Client: The target is the bacterial UPF0145 protein RC1_0146.

Target sequence: MIVSTTGSVPGQDGYQILGVVGGEAVLGTNFLRDMFAGIRDIFGGRSGGYQKAMREAKEHAIDDMVDQAKRMGADAIIGVTLIPYAIASDKDKMLAISASGTAVRFR

Starting binder: DEEEEEEEENQAIIESTGEKLASIVENAKESGDEDYEDIKISAHVTLMSVMLKLETRNLTVEYQ

Predicted starting complex, target first:
Amino acid sequence: MIVSTTGSVPGQDGYQILGVVGGEAVLGTNFLRDMFAGIRDIFGGRSGGYQKAMREAKEHAIDDMVDQAKRMGADAIIGVTLIPYAIASDKDKMLAISASGTAVRFR
Amino acid sequence: DEEEEEEEENQAIIESTGEKLASIVENAKESGDEDYEDIKISAHVTLMSVMLKLETRNLTVEYQ
């Protein structure tokens, strides 16, 4: 499955639009809780865990989106956008990533 | 080397942004700002937005 953050795939000029696809994932660790790490450790860049958790959540969100596009018979997803956000729960908020895009088939 | 040099530049931007955000969040916590939790959430979302934009800027990739 080709995934592009642009409006096109190199070498392809005609597309059949199949529909909108998306996915989401929550970061594996709740960085919004003060008990896990100090503010400087998280934002200061010495914590490889924060960037790793973000990257893993990004890949999961993209995988969910790709699975949806495959079920639609798509050749690619174009116009892909990744949006970070916070999810509210009864007791805590969590950090999450949403992926969205347009599933297409090459003509 | 161009790909490694770009990654080093991106990492420097992430670290600089993170230090600025850390100062903002620390100041809000230390001063007892009533908006501390909202400031902290906004800082996290901002940093993630920067990281995602740098990582996915004009990207076309094949996934399995």
């Amino acid at each position: 499955m080709i995934v592009s953050t642009t409006g096109s795939v190199p070498g392809q000029d005609g597309y059949q639009i199949l529909g909108v696809v998306g996915g989401e994932a929550v970061l594996g660790t709740n960085f919004l809780r003060d008990m896990f790490a100090g503010i400087r450790d998280i934002f200061g860049g010495r914590s490889g865990g924060y960037q790793k958790a973000m990257r893993e959540a990004k890949e999961h969100a993209i995988d969910d989106m790709v699975d949806q596009a495959k079920r639609m018979g798509a050749d690619a997803i174009i116009g892909v956008t990744l949006i970070p956000y916070a999810i509210a729960s009864d007791k805590d908020k969590m950090l999450a990533i949403s992926a969205s895009g347009t599933a297409v088939r090459f003509r | 080397d161009e790909e490694e040099e770009e990654e080093e530049e991106n990492q420097a931007i992430i670290e600089s942004t993170g230090e600025k955000l850390a100062s903002i969040v620390e100041n809000a916590k230390e001063s007892g700002d009533e908006d501390y939790e909202d400031i902290k959430i906004s800082a996290h979302v901002t940093l993630m937005s920067v990281m995602l934009k740098l990582e996915t800027r004009n990207l076309t990739v094949e996934y399995q």

Consultant: Every structure and binding outcome here comes from prediction, with nothing measured.

Client: How does the first candidate, L47G/T56H, fare?

Consultant: In the binder's second helix, Leu47 rests against target Phe43 and Tyr50, while Thr56 touches target Leu82 and makes a backbone hydrogen bond to Thr5. Predicted affinity falls sharply, and no reliable binding arrangement emerges. Glycine probably costs both hydrophobic contact and helix stability, though histidine may contribute.

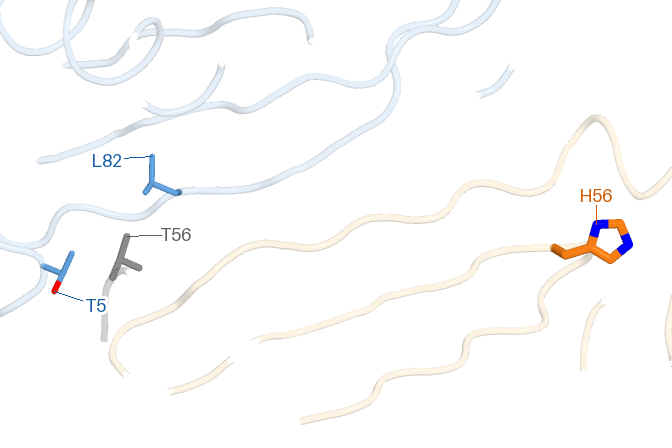
T56H overlaid on the earlier pose, with the old side chain gray, the new one orange and target Thr5 and Leu82 blue. Only one of the repeated predictions is pictured each time, with dashes for its possible hydrogen bonds; the text follows the consensus of the predictions, so the two can differ.

Client: What about G18T, in the first helix?

Consultant: Binder Gly18 only grazes target Phe43. This candidate ranks lower. Threonine reaches target Ile39 and Phe43, but binder Leu47 loses its contact with Phe43. The branched side chain may suit the helix poorly or disturb neighbouring packing.

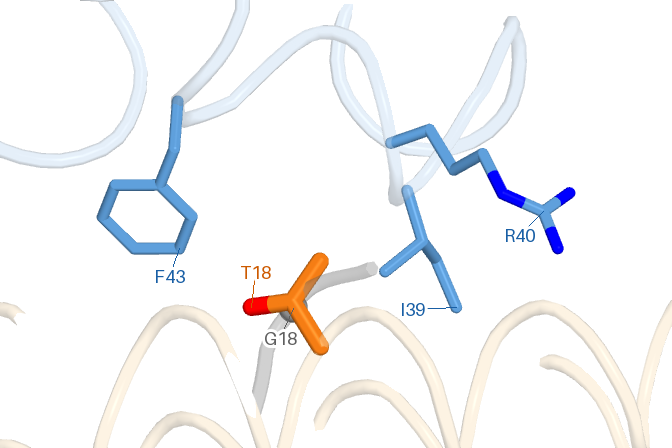
G18T beside target Ile39, Arg40 and Phe43.

Client: And Q11N/E26R, in the same helix?

Consultant: Binder Gln11 brushes target Gln51, while Glu26 lies against target Ile39 and forms a salt bridge with Arg40. The pair is predicted to bind more weakly. Neither new residue keeps a steady contact. Putting a positive charge beside the target's arginine is a plausible cause, although that change is not isolated.

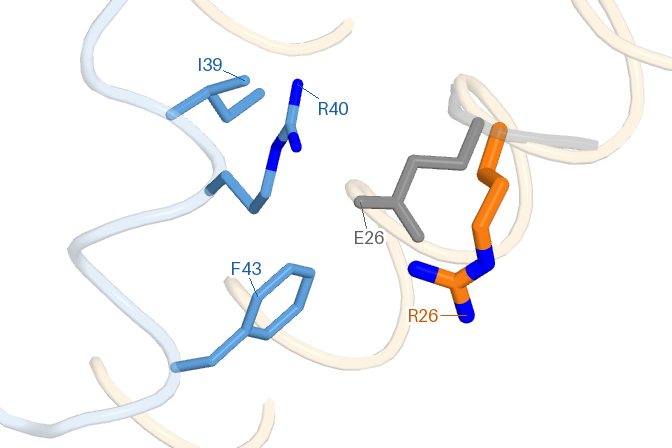
E26R with target Ile39, Arg40 and Phe43.

Client: What does L59F do?

Consultant: Leu59, in the loop before the binder's strand, hydrogen-bonds through its backbone to target Thr5. Predicted affinity is about the same, so the starting design stays. Phenylalanine keeps that bonding, leans on Thr5 and adds a backbone bond to target Ser4. The shared backbone link may matter more than these additions.

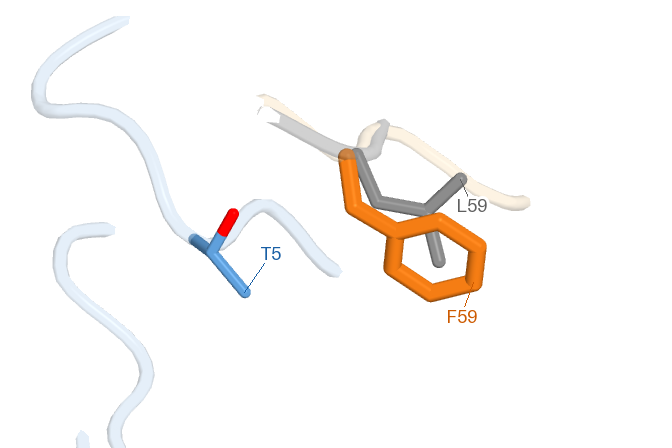
L59F next to target Thr5.

Client: How about E55W/T60V?

Consultant: Glu55, in the binder's second helix, forms salt bridges with target Arg55 and Lys58. Thr60, on its strand, touches target Ser4 and Pro10 and hydrogen-bonds to the serine. Predicted affinity rises, making this the best design so far. Tryptophan lies across target Gln51, Met54 and Arg55, and valine keeps both of threonine's neighbours without the hydrogen bond. Broad aromatic packing and valine's preference for strands could each outweigh the lost polar bonds.

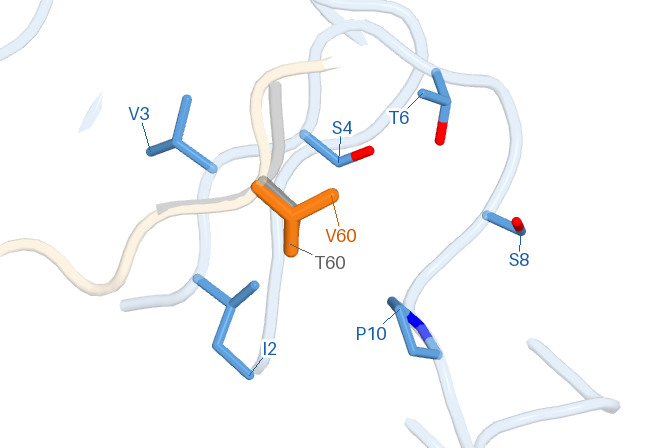
T60V among target residues including Val3, Ser4 and Pro10.

Client: With those carried forward, what does G18H do?

Consultant: Binder Gly18 sits at the fringe of target Phe43 and Gly44. The candidate ranks about level and is not kept. Histidine meets target Ile42 and Phe43, but binder Ala22 and Ser23 lose contact with target Arg40, so gains and losses may cancel. Size alone seems not to explain the threonine result.

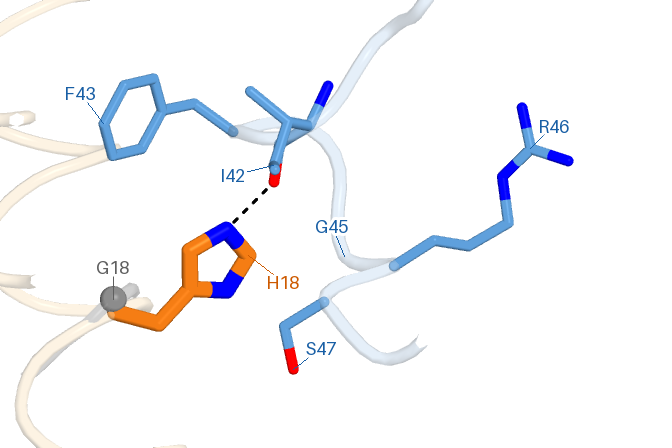
G18H near target Ile42, Phe43 and Arg46.

Client: What happens with E7Q/V45A?

Consultant: Glu7, in the binder's first helix, pairs with the charge of target Arg55, and Val45, in its second, sits against target Pro84 and Tyr85. Together the changes are predicted to impair binding. Glutamine has no steady partner, and alanine scarcely reaches Pro84. Either the missing salt bridge or the reduced packing could be responsible.

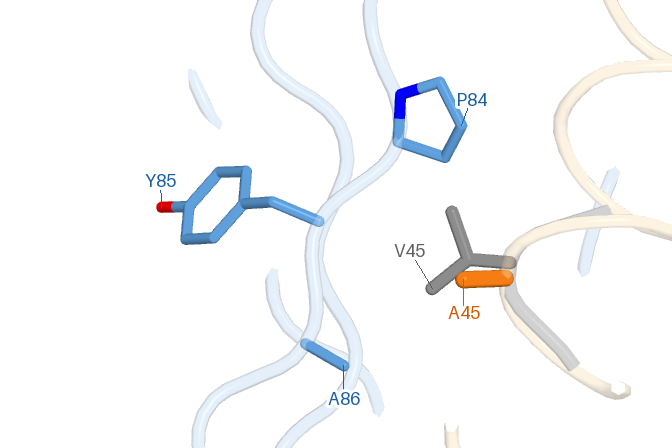
V45A facing target Pro84, Tyr85 and Ala86.

Client: And A43I/L52F, both in the second helix?

Consultant: Binder Ala43 touches target Phe43, while Leu52 nestles among target Met54, Lys58, Leu82, Pro84 and Ile97. This candidate ranks far lower. Phenylalanine keeps the same neighbours, isoleucine only skims target Ile39, and binder His44 loses target Phe43. Extra bulk at either position may shift a closely fitted helix.

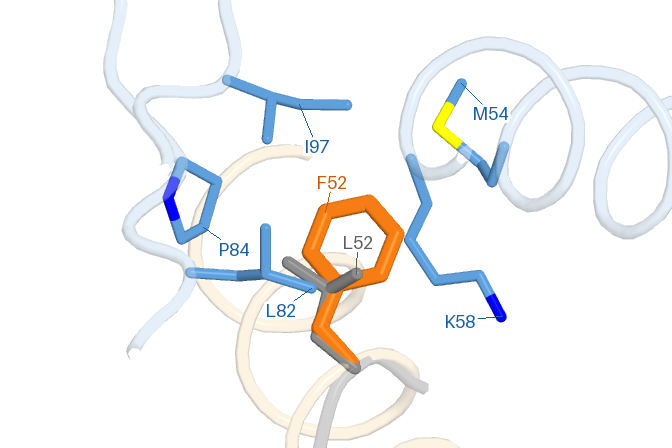
L52F amid target Met54, Lys58, Leu82, Pro84 and Ile97.

Client: Where does L59S/E62A land?

Consultant: Binder Leu59 has its backbone link to target Thr5, and Glu62, on the strand, lightly contacts target Met1 and Ile2. Predicted affinity falls. Serine retains the backbone pairing and alanine the light contacts, but binder Thr56 loses target Thr5 and Leu82, and binder Tyr63 loses its hydrogen bond to target Glu59. The replaced side chains may help position this segment.

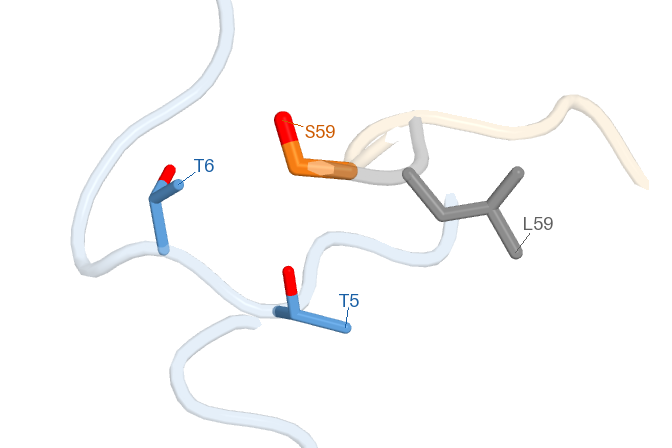
L59S alongside target Thr5 and Thr6.

Client: What about Q64S?

Consultant: Gln64, at the binder's C-terminus, makes only glancing contact with target Lys70. Predicted binding is essentially unchanged, and glutamine stays. Serine's backbone hydrogen-bonds to Lys70, but a bond at a probably mobile chain end may be worth little.

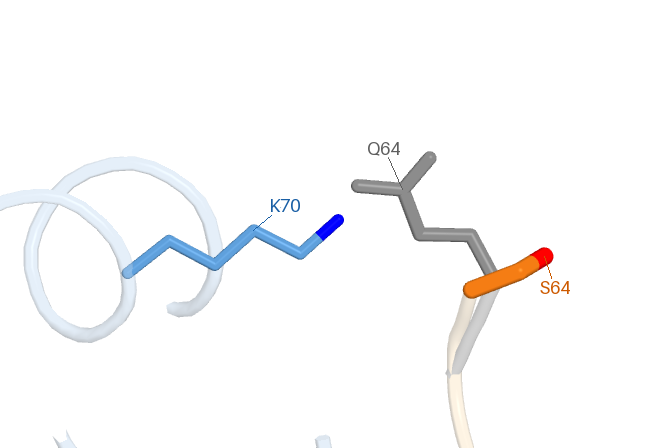
Q64S by target Lys70.

Client: How does K40V/L52K compare?

Consultant: In the best design so far, Lys40 on the second helix just brushes target Phe43, and Leu52 occupies its largely hydrophobic pocket. The candidate is predicted to bind far more weakly. Valine contacts target Phe36. The new lysine touches target Leu82 and Pro84 and bonds to the backbone of Leu82, but gives up Met54, Lys58 and Ile97. Burying a charge there is probably costly, though K40V may share the blame.

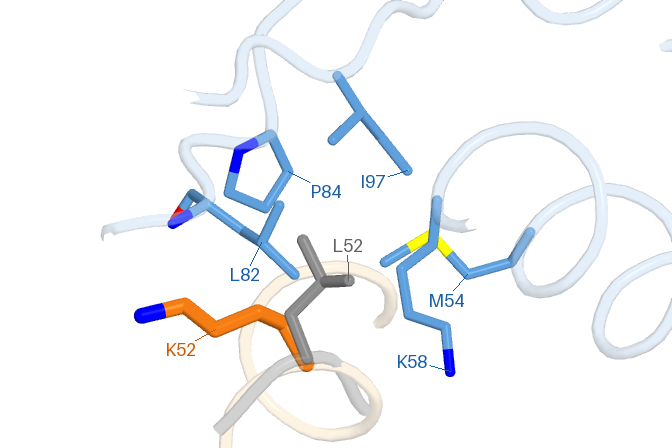
L52K with target Met54, Lys58, Leu82, Pro84 and Ile97.

Client: What comes of V61R?

Consultant: Val61, on the binder's strand, pairs backbone to backbone with target Val3. This candidate is predicted to bind more tightly and becomes the best design so far. Arginine preserves the pairing and adds a salt bridge to target Glu59, which likely outweighs repulsion from the target's nearby Lys58.

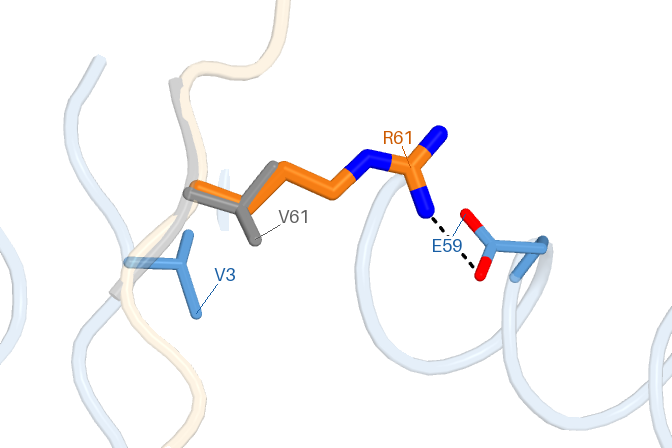
V61R beside target Val3 and Glu59.

Client: And L47I/Y63W on top of that?

Consultant: Binder Leu47 contacts target Phe43 and Tyr50. Tyr63, on the strand, pairs with the backbone of target Met1, rests on Val3, Glu59, Ile62 and Val66, and hydrogen-bonds to Glu59. The changes are predicted to improve binding, and both are kept. Isoleucine holds the same aromatic partners. Tryptophan retains the pairing and packing, with its hydrogen bond now going to target Asp63. Its larger ring may cover the patch better, but the second helix also gains contacts with target Phe31 and Leu32, so neither change can take sole credit.

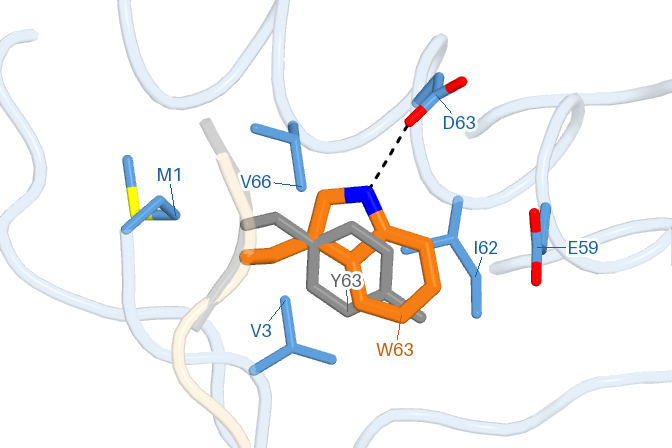
Y63W among target Met1, Val3, Glu59, Ile62, Asp63 and Val66.

Client: What is the result for G18A/N58G?

Consultant: Binder Gly18 hardly reaches target Phe43, and Asn58, in the binder's loop, skims target Thr5 and Thr6. The pair ranks lower. Alanine settles against Phe43 and glycine keeps the faint loop contacts, but binder Leu21 and Glu26 lose packing against the target. Alanine may displace the first helix, or glycine may loosen the loop.

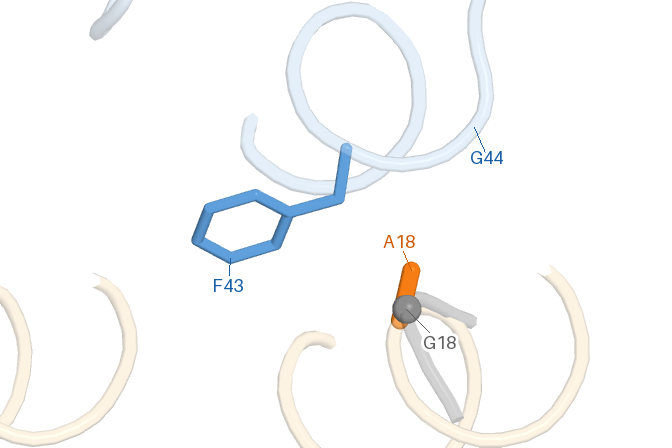
G18A near target Phe43 and Gly44.

Client: How about S16A?

Consultant: Ser16, in the binder's first helix, has no lasting contact with the target. Predicted affinity holds about steady, and the change is not adopted. Alanine finds no partner either, which probably explains the indifference.

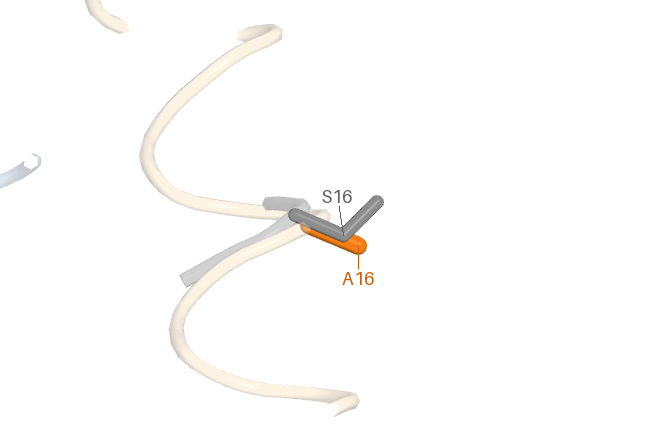
S16A, with no target residue close enough to draw.

Client: And E9K/N58G?

Consultant: Glu9, in the binder's first helix, has no regular target partner, and Asn58 lightly touches target Thr5 and Thr6. The candidate is predicted to bind more weakly. Contacts at both positions stay much the same and do not explain this, though binder Glu7, Gln11 and Ser23 lose polar bonds to the target. Both candidates containing N58G rank lower, which suggests a cost of loop flexibility without isolating it.

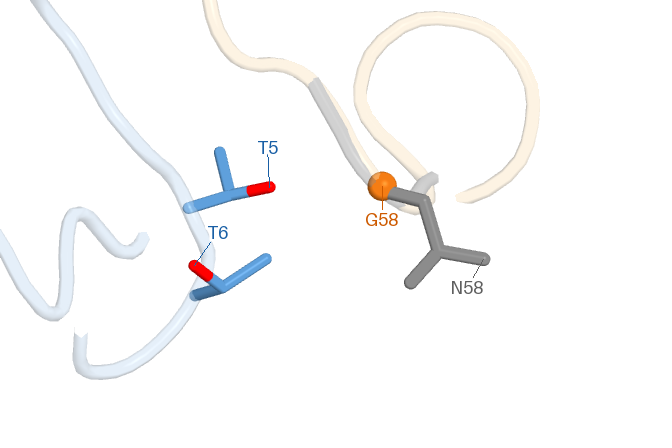
N58G next to target Thr5 and Thr6.

Client: Which design is best overall?

Consultant: The one carrying L47I/E55W/T60V/V61R/Y63W, which ranks far higher than the start and has a confidently predicted interface.

Final sequence: DEEEEEEEENQAIIESTGEKLASIVENAKESGDEDYEDIKISAHVTIMSVMLKLWTRNLVREWQ

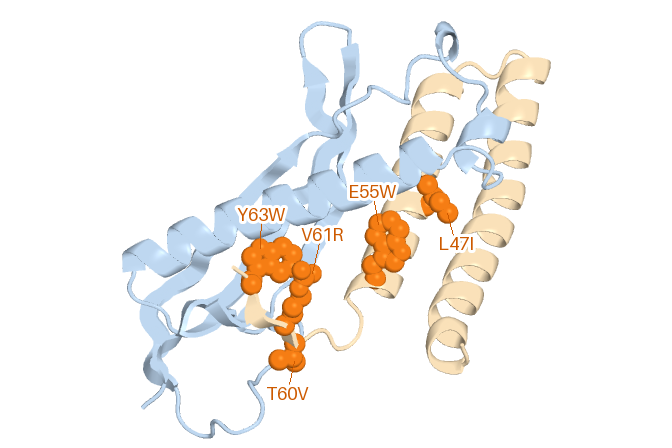
The whole final complex, with the target pale blue, the binder pale orange and side chains that differ from the start as orange spheres.

Client: So what does this target want from a binder?

Consultant: The predictions favor a closely fitted, mostly hydrophobic face on the second helix. Binder Ala43, His44 and Ile47 gather around target Phe43, binder Met48 and Met51 meet target Tyr50 and Met54, and binder Val45 covers target Pro84. Leucine suits the pocket at position 52, and position 55 accommodates a broad aromatic ring.

They also favor a strand paired with the backbone of the target's N-terminus. It carries valine at 60, arginine at 61 and tryptophan at 63. Of the retained changes, only V61R is supported on its own, and its salt bridge to target Glu59 is absent from the final model. On the first helix, acidic residues at 7 and 26 complement target Arg55 and Arg40.

The predictions argue against threonine at binder position 18 and, with the uncertainty of paired changes, against extra bulk at 43 or 52, positive charge at 26 or 52, glycine at 47 or 58, and smaller side chains at 45 or 59. New contacts seem to help most when the existing packing and backbone pairing largely survive.